Minibinder substitutions against a bacterial transposase

The starting design was a helical minibinder of 86 residues, modelled with its first two helices against the strands and loops of its target, a bacterial transposase (possibly a single domain of it).

Starting design: DEDELFFSFVRVALLIGDEELLEEFADILENEDEDEEETRRKLRRVYRKLKRKVERVLGSKSESERRELKRAMRKFERLFNRYLNQ

Target: MKHVVDKMLDKHQKLVHSEGVKILSHTQREIDEWVQHTVTIEGCDAPFKFRRTKKYRSLQGHKVNMTYYPETETVAGFDFEVMKVVRIKRF

Co-folded model of the target and the binder:
């Protein structure tokens, strides 16, 4: 992660665009008014996460276009890399 | 187009550090089953939330950060108004 000052100036440059990526797994968990979506893709160990108000028809086995950025989640004091999905559409 | 609008919103949301608002905007745009009028109404609601949050945090930003945020917000507003009024 860049220094705090650089973070403000360079935040949107962290966005990664991937087209035609095959989804290996897609789980959907309802939390309050949101559905927590988690997908995995071939070649990347980090999960791709996003929240929406709706369940989707499973993306497993389908190709998508995604825009995302990496972020660190801390769970019980341990840091994990996660990809925060900003936008996802079927290819 | 919709992609330019979306990414201009993303820039503002990330500058103010509001990932929930970013997810709300994405949710609205990804819902292809809703009619256009309902979508427009939801977009206006999210816009009002964004504007209030931007105004709240401007006072805590440095002069340089304030200028960047205002510029990003002006760009988003131009694209947003174009999108809604076409």

In helix 1, binder F6, F7, V10 and L14 covered a surface that included target T67, Y69 and V86, while binder E2 and D3 paired with target R87. Acidic side chains along helix 2 met target R51, R52 and K84, and helix 4 touched target M8 and L9. All structures and binding outcomes here are predictions, with no laboratory measurements behind them. Each mutant was made from, and compared with, the best design so far, called the template.

1. The predicted binding outcome for E65L, compared with the template, was a wash. In helix 4, E65 had rested against target M8, whereas the leucine found no lasting partner. That contact apparently contributed little, and the template was kept.

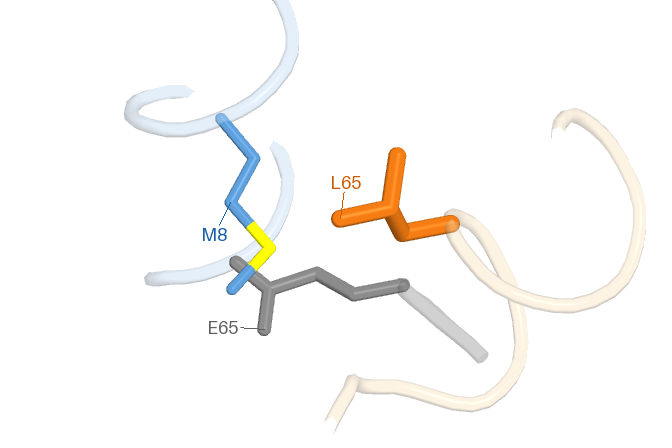
E65L beside target M8, with the old side chain in gray, the new one in orange and the target residue in blue. Only one of the repeated predictions is pictured each time, with dashes for its possible hydrogen bonds; the text counts only contacts that most of the models share.

2. In helix 2, E23D was predicted to strengthen binding to the target. The glutamate had engaged only target R51, through packing and a salt bridge. Aspartate kept both, added salt bridges to target R52 and K84, and lay against target W34, although binder L22 lost contact with target V86. The shorter side chain probably held its charge where several basic residues could share it. This mutant became the template.

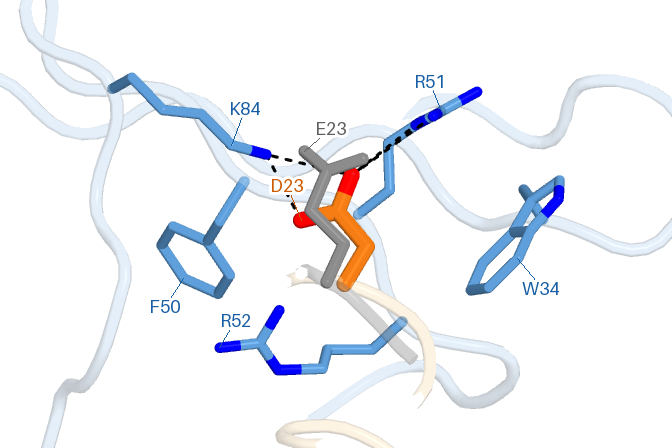
E23D among target W34, F50, R51, R52 and K84.

3. Once D3M was in the sequence, predicted affinity was far lower. D3, near the start of helix 1, had formed a salt bridge with target R87, which uncharged methionine cannot do. That loss may have been the cause, but the mutant could not be placed reliably on the target, so its contacts were unknown.

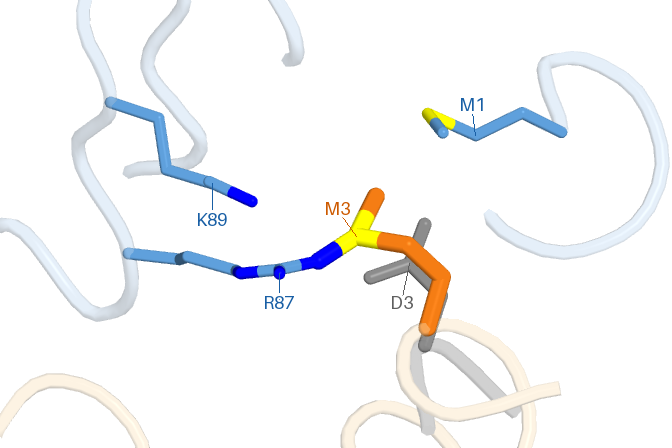
D3M with target M1, R87 and K89.

4. The computed result for F6Y was a loss in binding. In helix 1, F6 had lain against target V86 and R87. Tyrosine kept both contacts and added a hydrogen bond to the backbone of target V86, so the contacts did not explain the decline.

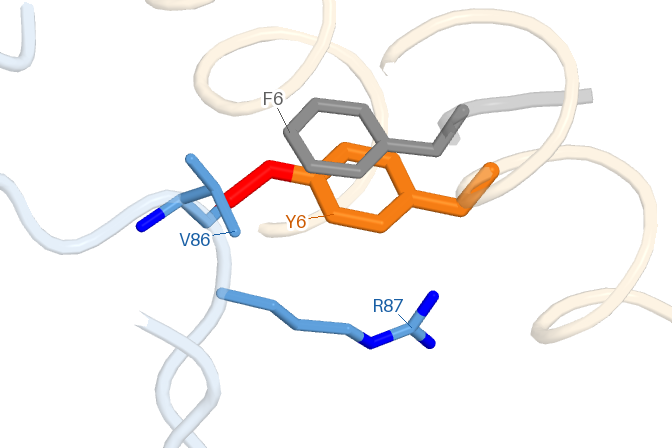
F6Y beside target V86 and R87.

5. At the same position, F6M was predicted to tighten binding. Methionine touched target R87 but not target V86, which binder L22 now reached again, and binder D23 lost its salt bridge to target R52. Taken with F6Y, this suggested that a flexible nonpolar chain suited the spot better than a rigid ring. F6M joined E23D in the template.

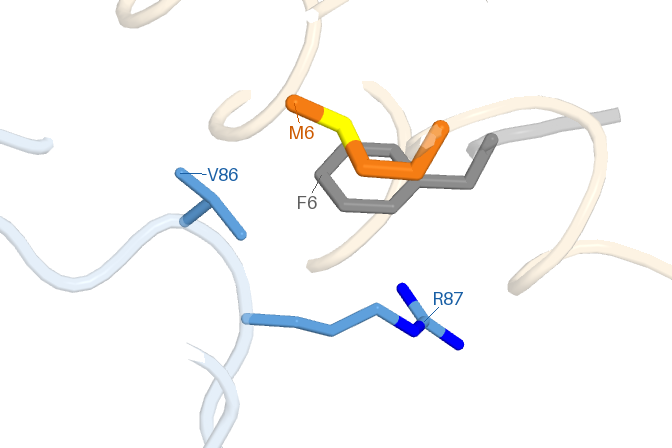
F6M beside target V86 and R87.

6. With L14Q in helix 1, modelled affinity was higher. Leucine had leaned on target Y69, whereas glutamine lay against target Q13 and hydrogen-bonded to its backbone. Binder F7 gained contact with target L9 and a backbone hydrogen bond to target Q13. Binder V10 now reached target Y69, while binder E19 lost its hydrogen bond to that tyrosine. The amide plausibly helped seat the helix along a polar target loop. L14Q was carried forward.

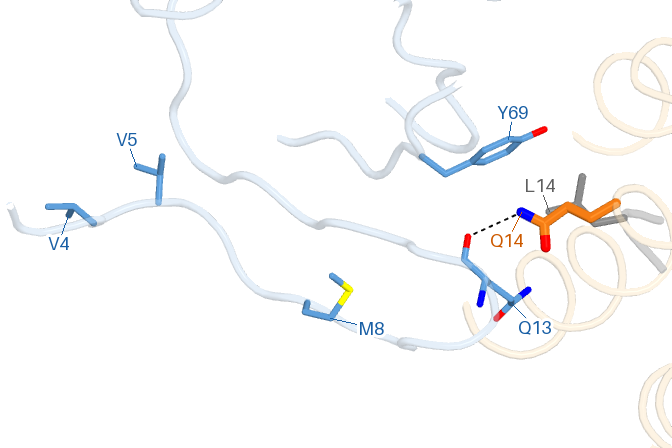
L14Q with target V4, V5, M8, Q13 and Y69.

7. Against this template, the predicted outcome for A26G was a loss. Alanine and glycine alike only grazed target R52 and V86, and binder D23 gained a hydrogen bond to the backbone of target R51. These contacts offered no clear reason, though glycine's flexibility may have destabilized helix 2.

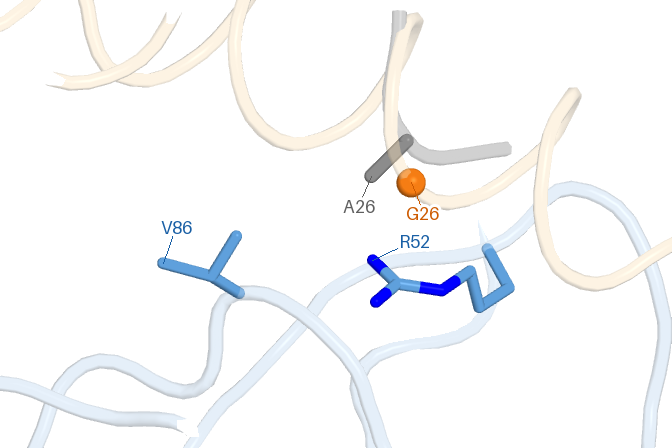
A26G near target R52 and V86.

8. In helix 2, D23T was predicted to weaken binding greatly. Threonine still touched target W34 and R51, but lacked the salt bridges to target R51, R52 and K84 that aspartate made in this template. Binder F7 and V10 also lost the contacts gained with L14Q. A neutral hydroxyl seemed unable to replace a negative charge in this basic cluster.

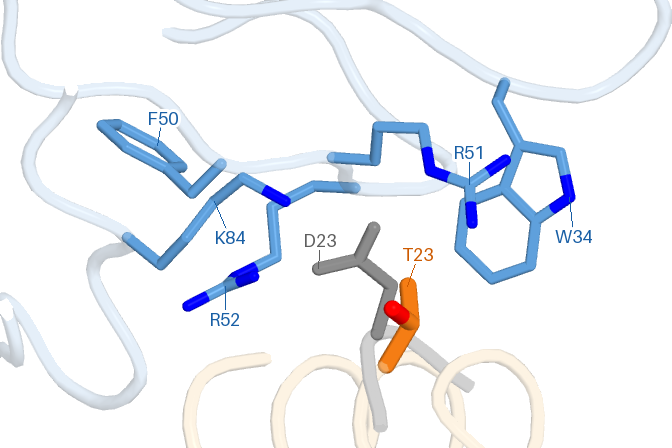
D23T among target W34, F50, R51, R52 and K84.

9. Once S64R was in place, expected affinity was about the same. Neither side chain at this helix 4 position made lasting contact with the target, which probably explained the tolerance. Binder V10 and L22 lost contact with target Y69 at no evident cost, and the template kept its serine.

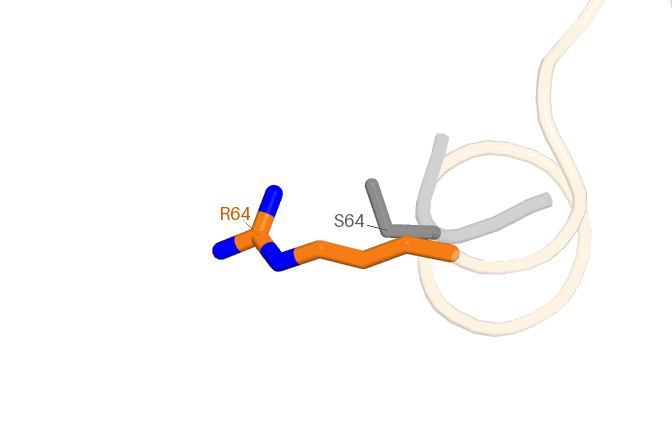
S64R, with no target residue close enough to be drawn.

10. For E30D, the predicted binding outcome was essentially even. In helix 2, E30 had made a salt bridge to target R52 and a hydrogen bond to target Y56. Aspartate kept the first and traded the second for a salt bridge to target R87. That pairing may have offset contacts lost by binder F7 and R11. The substitution was not adopted.

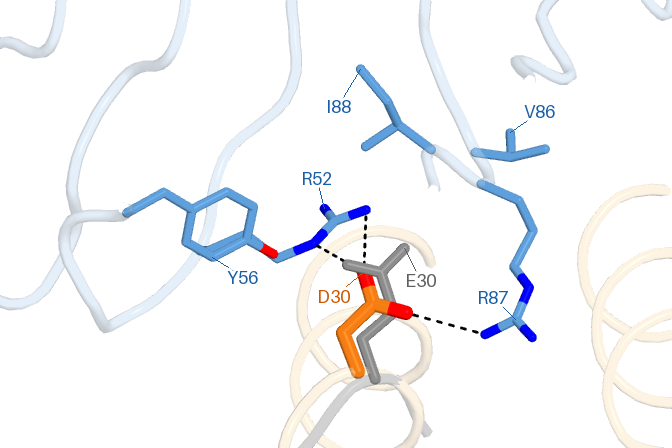
E30D with target R52, Y56, V86, R87 and I88.

11. In the loop after helix 2, N31E was predicted to leave binding much as it was. A hydrogen bond to target K54 became a salt bridge, and binder F7 lost contact with target L9. Either polar partner appeared adequate for the lysine, and N31 stayed.

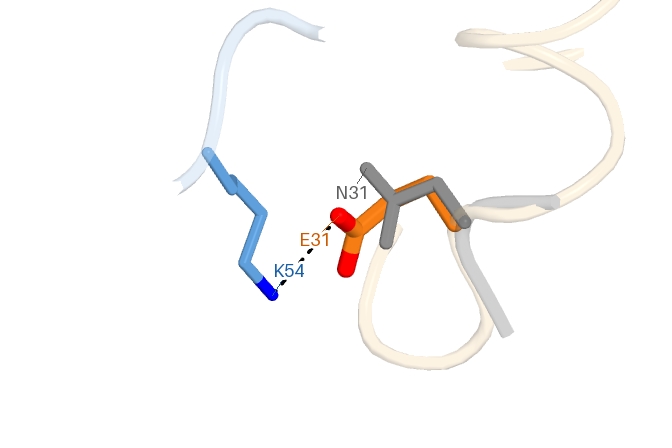
N31E beside target K54.

12. With A26W in the sequence, computed affinity was much lower. Alanine had scarcely reached target R52 and V86, while tryptophan pressed against target V86 and R87. Elsewhere, binder F7, E19 and D23 lost their packing with target T67, K84 and W34, respectively. The large ring probably disturbed the fit of both helices, and together with A26G this pointed to a need for a small, helix-favoring residue.

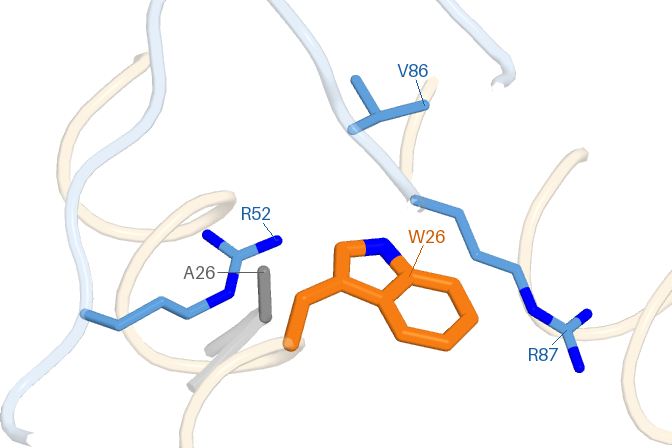
A26W near target R52, V86 and R87.

13. The modelled outcome for E30L was a loss in binding. Leucine gave up the salt bridge to target R52 and the hydrogen bond to target Y56, merely brushing target R52 and V86. Binder E2 and M6 lost contacts with target R87, and binder F7 exchanged target L9 for target H17. Since aspartate had been tolerated here, charge seemed to matter more than length.

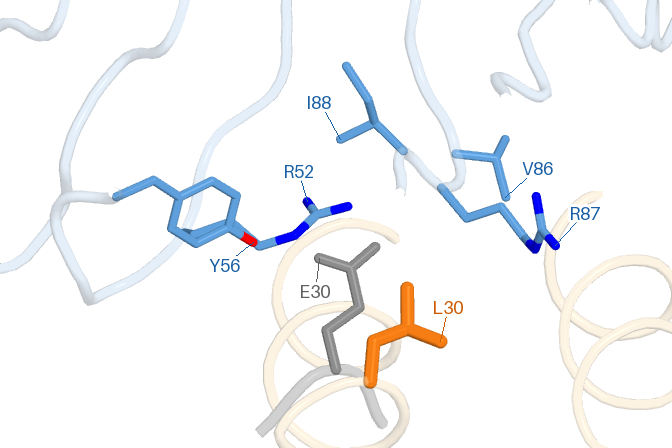
E30L with target R52, Y56, V86, R87 and I88.

14. In helix 2, L22F was predicted to weaken binding sharply. Both side chains sat against target Y69, but with phenylalanine, binder V10 lost that tyrosine and binder F7 lost target L9 and Q13. New polar contacts from binder D3, E19 and E20 to target K89, Y69 and R51, respectively, did not compensate. The added bulk may have displaced helix 1.

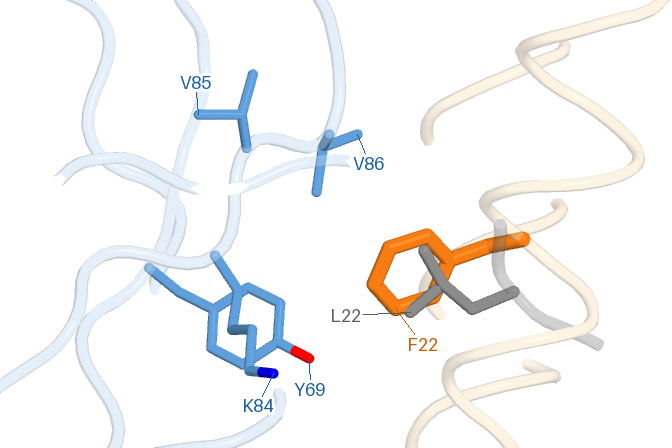
L22F with target Y69, K84, V85 and V86.

15. Once R11F was in helix 1, predicted affinity was lower. Phenylalanine lay against target H12 and Q13 as arginine had, but could not donate the hydrogen bond to the backbone of target H12. Binder E19 and L22 also lost packing with target K84 and Y69, respectively. As at binder position 14, this loop appeared to prefer a hydrogen-bonding partner.

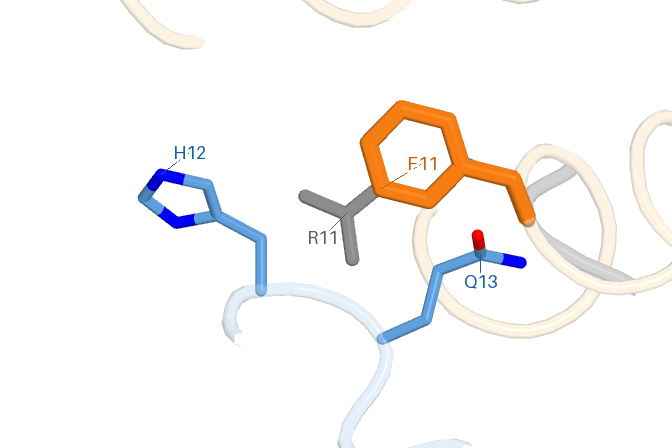
R11F beside target H12 and Q13.

16. Relative to the template, F7L came out as a predicted loss. The ring had covered target L9, L15, T67 and V86, whereas leucine only skimmed target L15 and T67. Binder V10 switched from target Y69 to target L15, and binder R11 and Q14 lost contacts with target Q13. Leucine was probably too small to span this largely nonpolar patch.

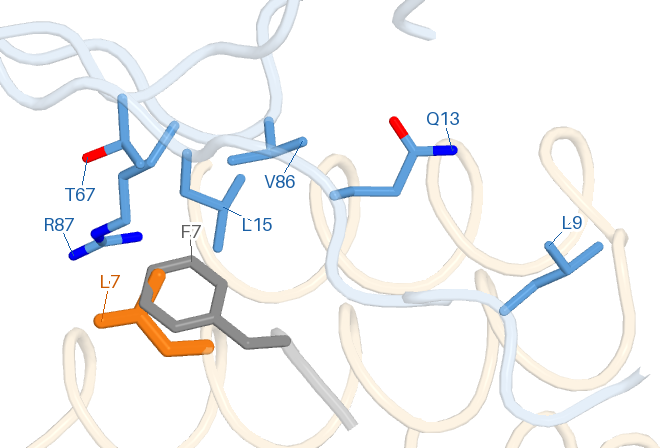
F7L among target L9, Q13, L15, T67, V86 and R87.

17. Back in helix 2, D23H was predicted to weaken binding severely. Like threonine, histidine stayed against target W34 and R51 but formed none of aspartate's salt bridges. Binder F7 lost target L9, and binder Q14 lost its hydrogen bond to target Q13. This supported the inference that the position depended on negative charge.

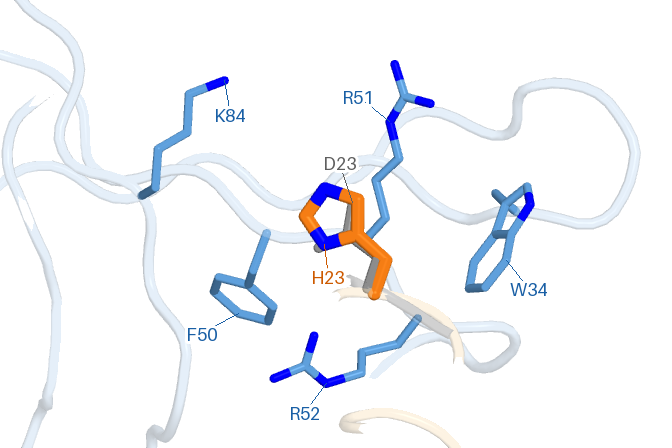
D23H among target W34, F50, R51, R52 and K84.

18. With E19S in helix 2, expected affinity was about unchanged. Serine kept the contact with target K84 and removed a negative charge from beside target E71. Binder L22 gained target K84, while binder M6 lost target R87. Binder D23 traded contact with target W34 for a hydrogen bond to the backbone of target R51. These shifts may have cancelled out, and E19 was retained.

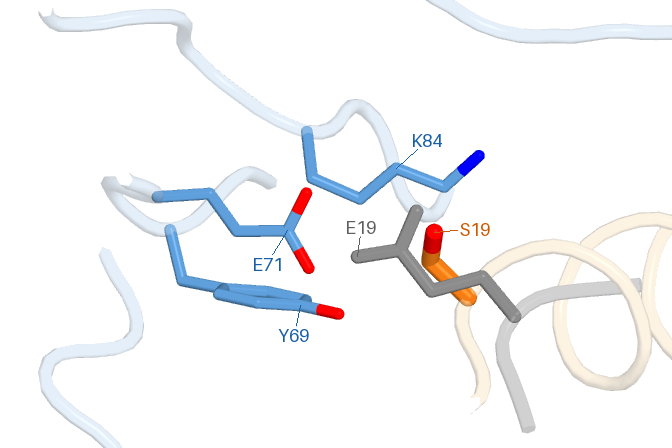
E19S with target Y69, E71 and K84.

19. The predicted binding outcome for E19Y was a large loss. Tyrosine also removed the charge beside target E71, but it lay against target Y69 instead of target K84, and binder D23 lost its salt bridge to target R51. Because serine had been tolerated, the ring's bulk was a likelier cause than the missing charge.

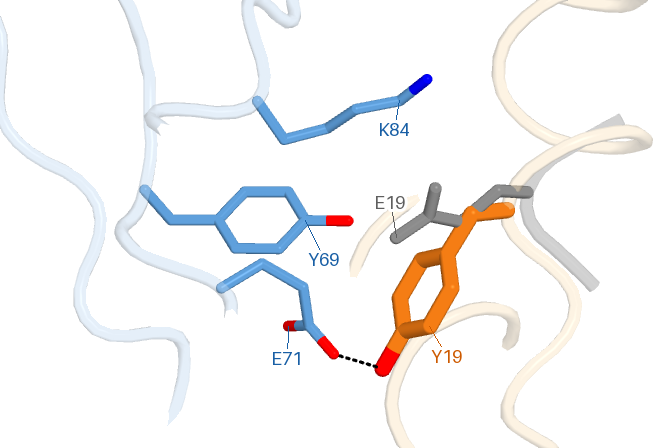
E19Y with target Y69, E71 and K84.

The best design overall was E23D/F6M/L14Q. It was predicted to bind far better than the starting design, and its interface was modelled with confidence.

Final design: DEDELMFSFVRVAQLIGDEELLDEFADILENEDEDEEETRRKLRRVYRKLKRKVERVLGSKSESERRELKRAMRKFERLFNRYLNQ

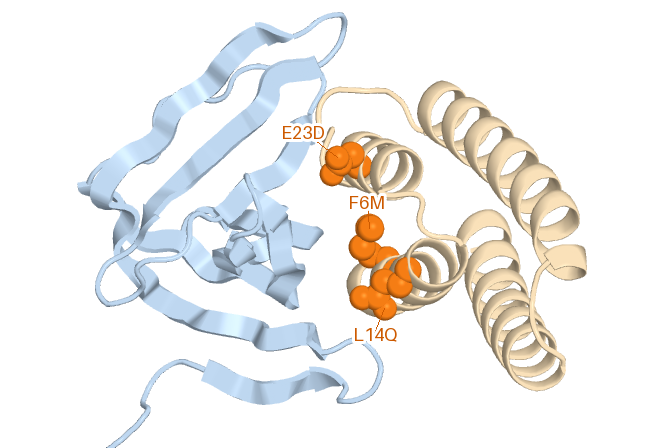
The final complex, with the target in pale blue, the binder in pale orange and the E23D/F6M/L14Q side chains as orange spheres.

Overall, the predictions favored a binder that covered the target's nonpolar strand surface and met the surrounding basic residues with acids. In helix 1, that meant a large ring at position 7 over target L9, L15, T67 and V86, with flexible methionine at position 6. Hydrogen-bonding side chains at binder positions 11 and 14 suited the backbone of target H12 and Q13. The favored acids were aspartate at binder position 23 for target R51, R52 and K84, either acid at position 30 for target R52, and, with less structural support, aspartate at position 3 for target R87.

The predictions argued against removing those charges, putting aromatic bulk at binder positions 19, 22 or 26, or replacing binder A26 with glycine. Binder positions 31, 64 and 65 tolerated the substitutions tried there.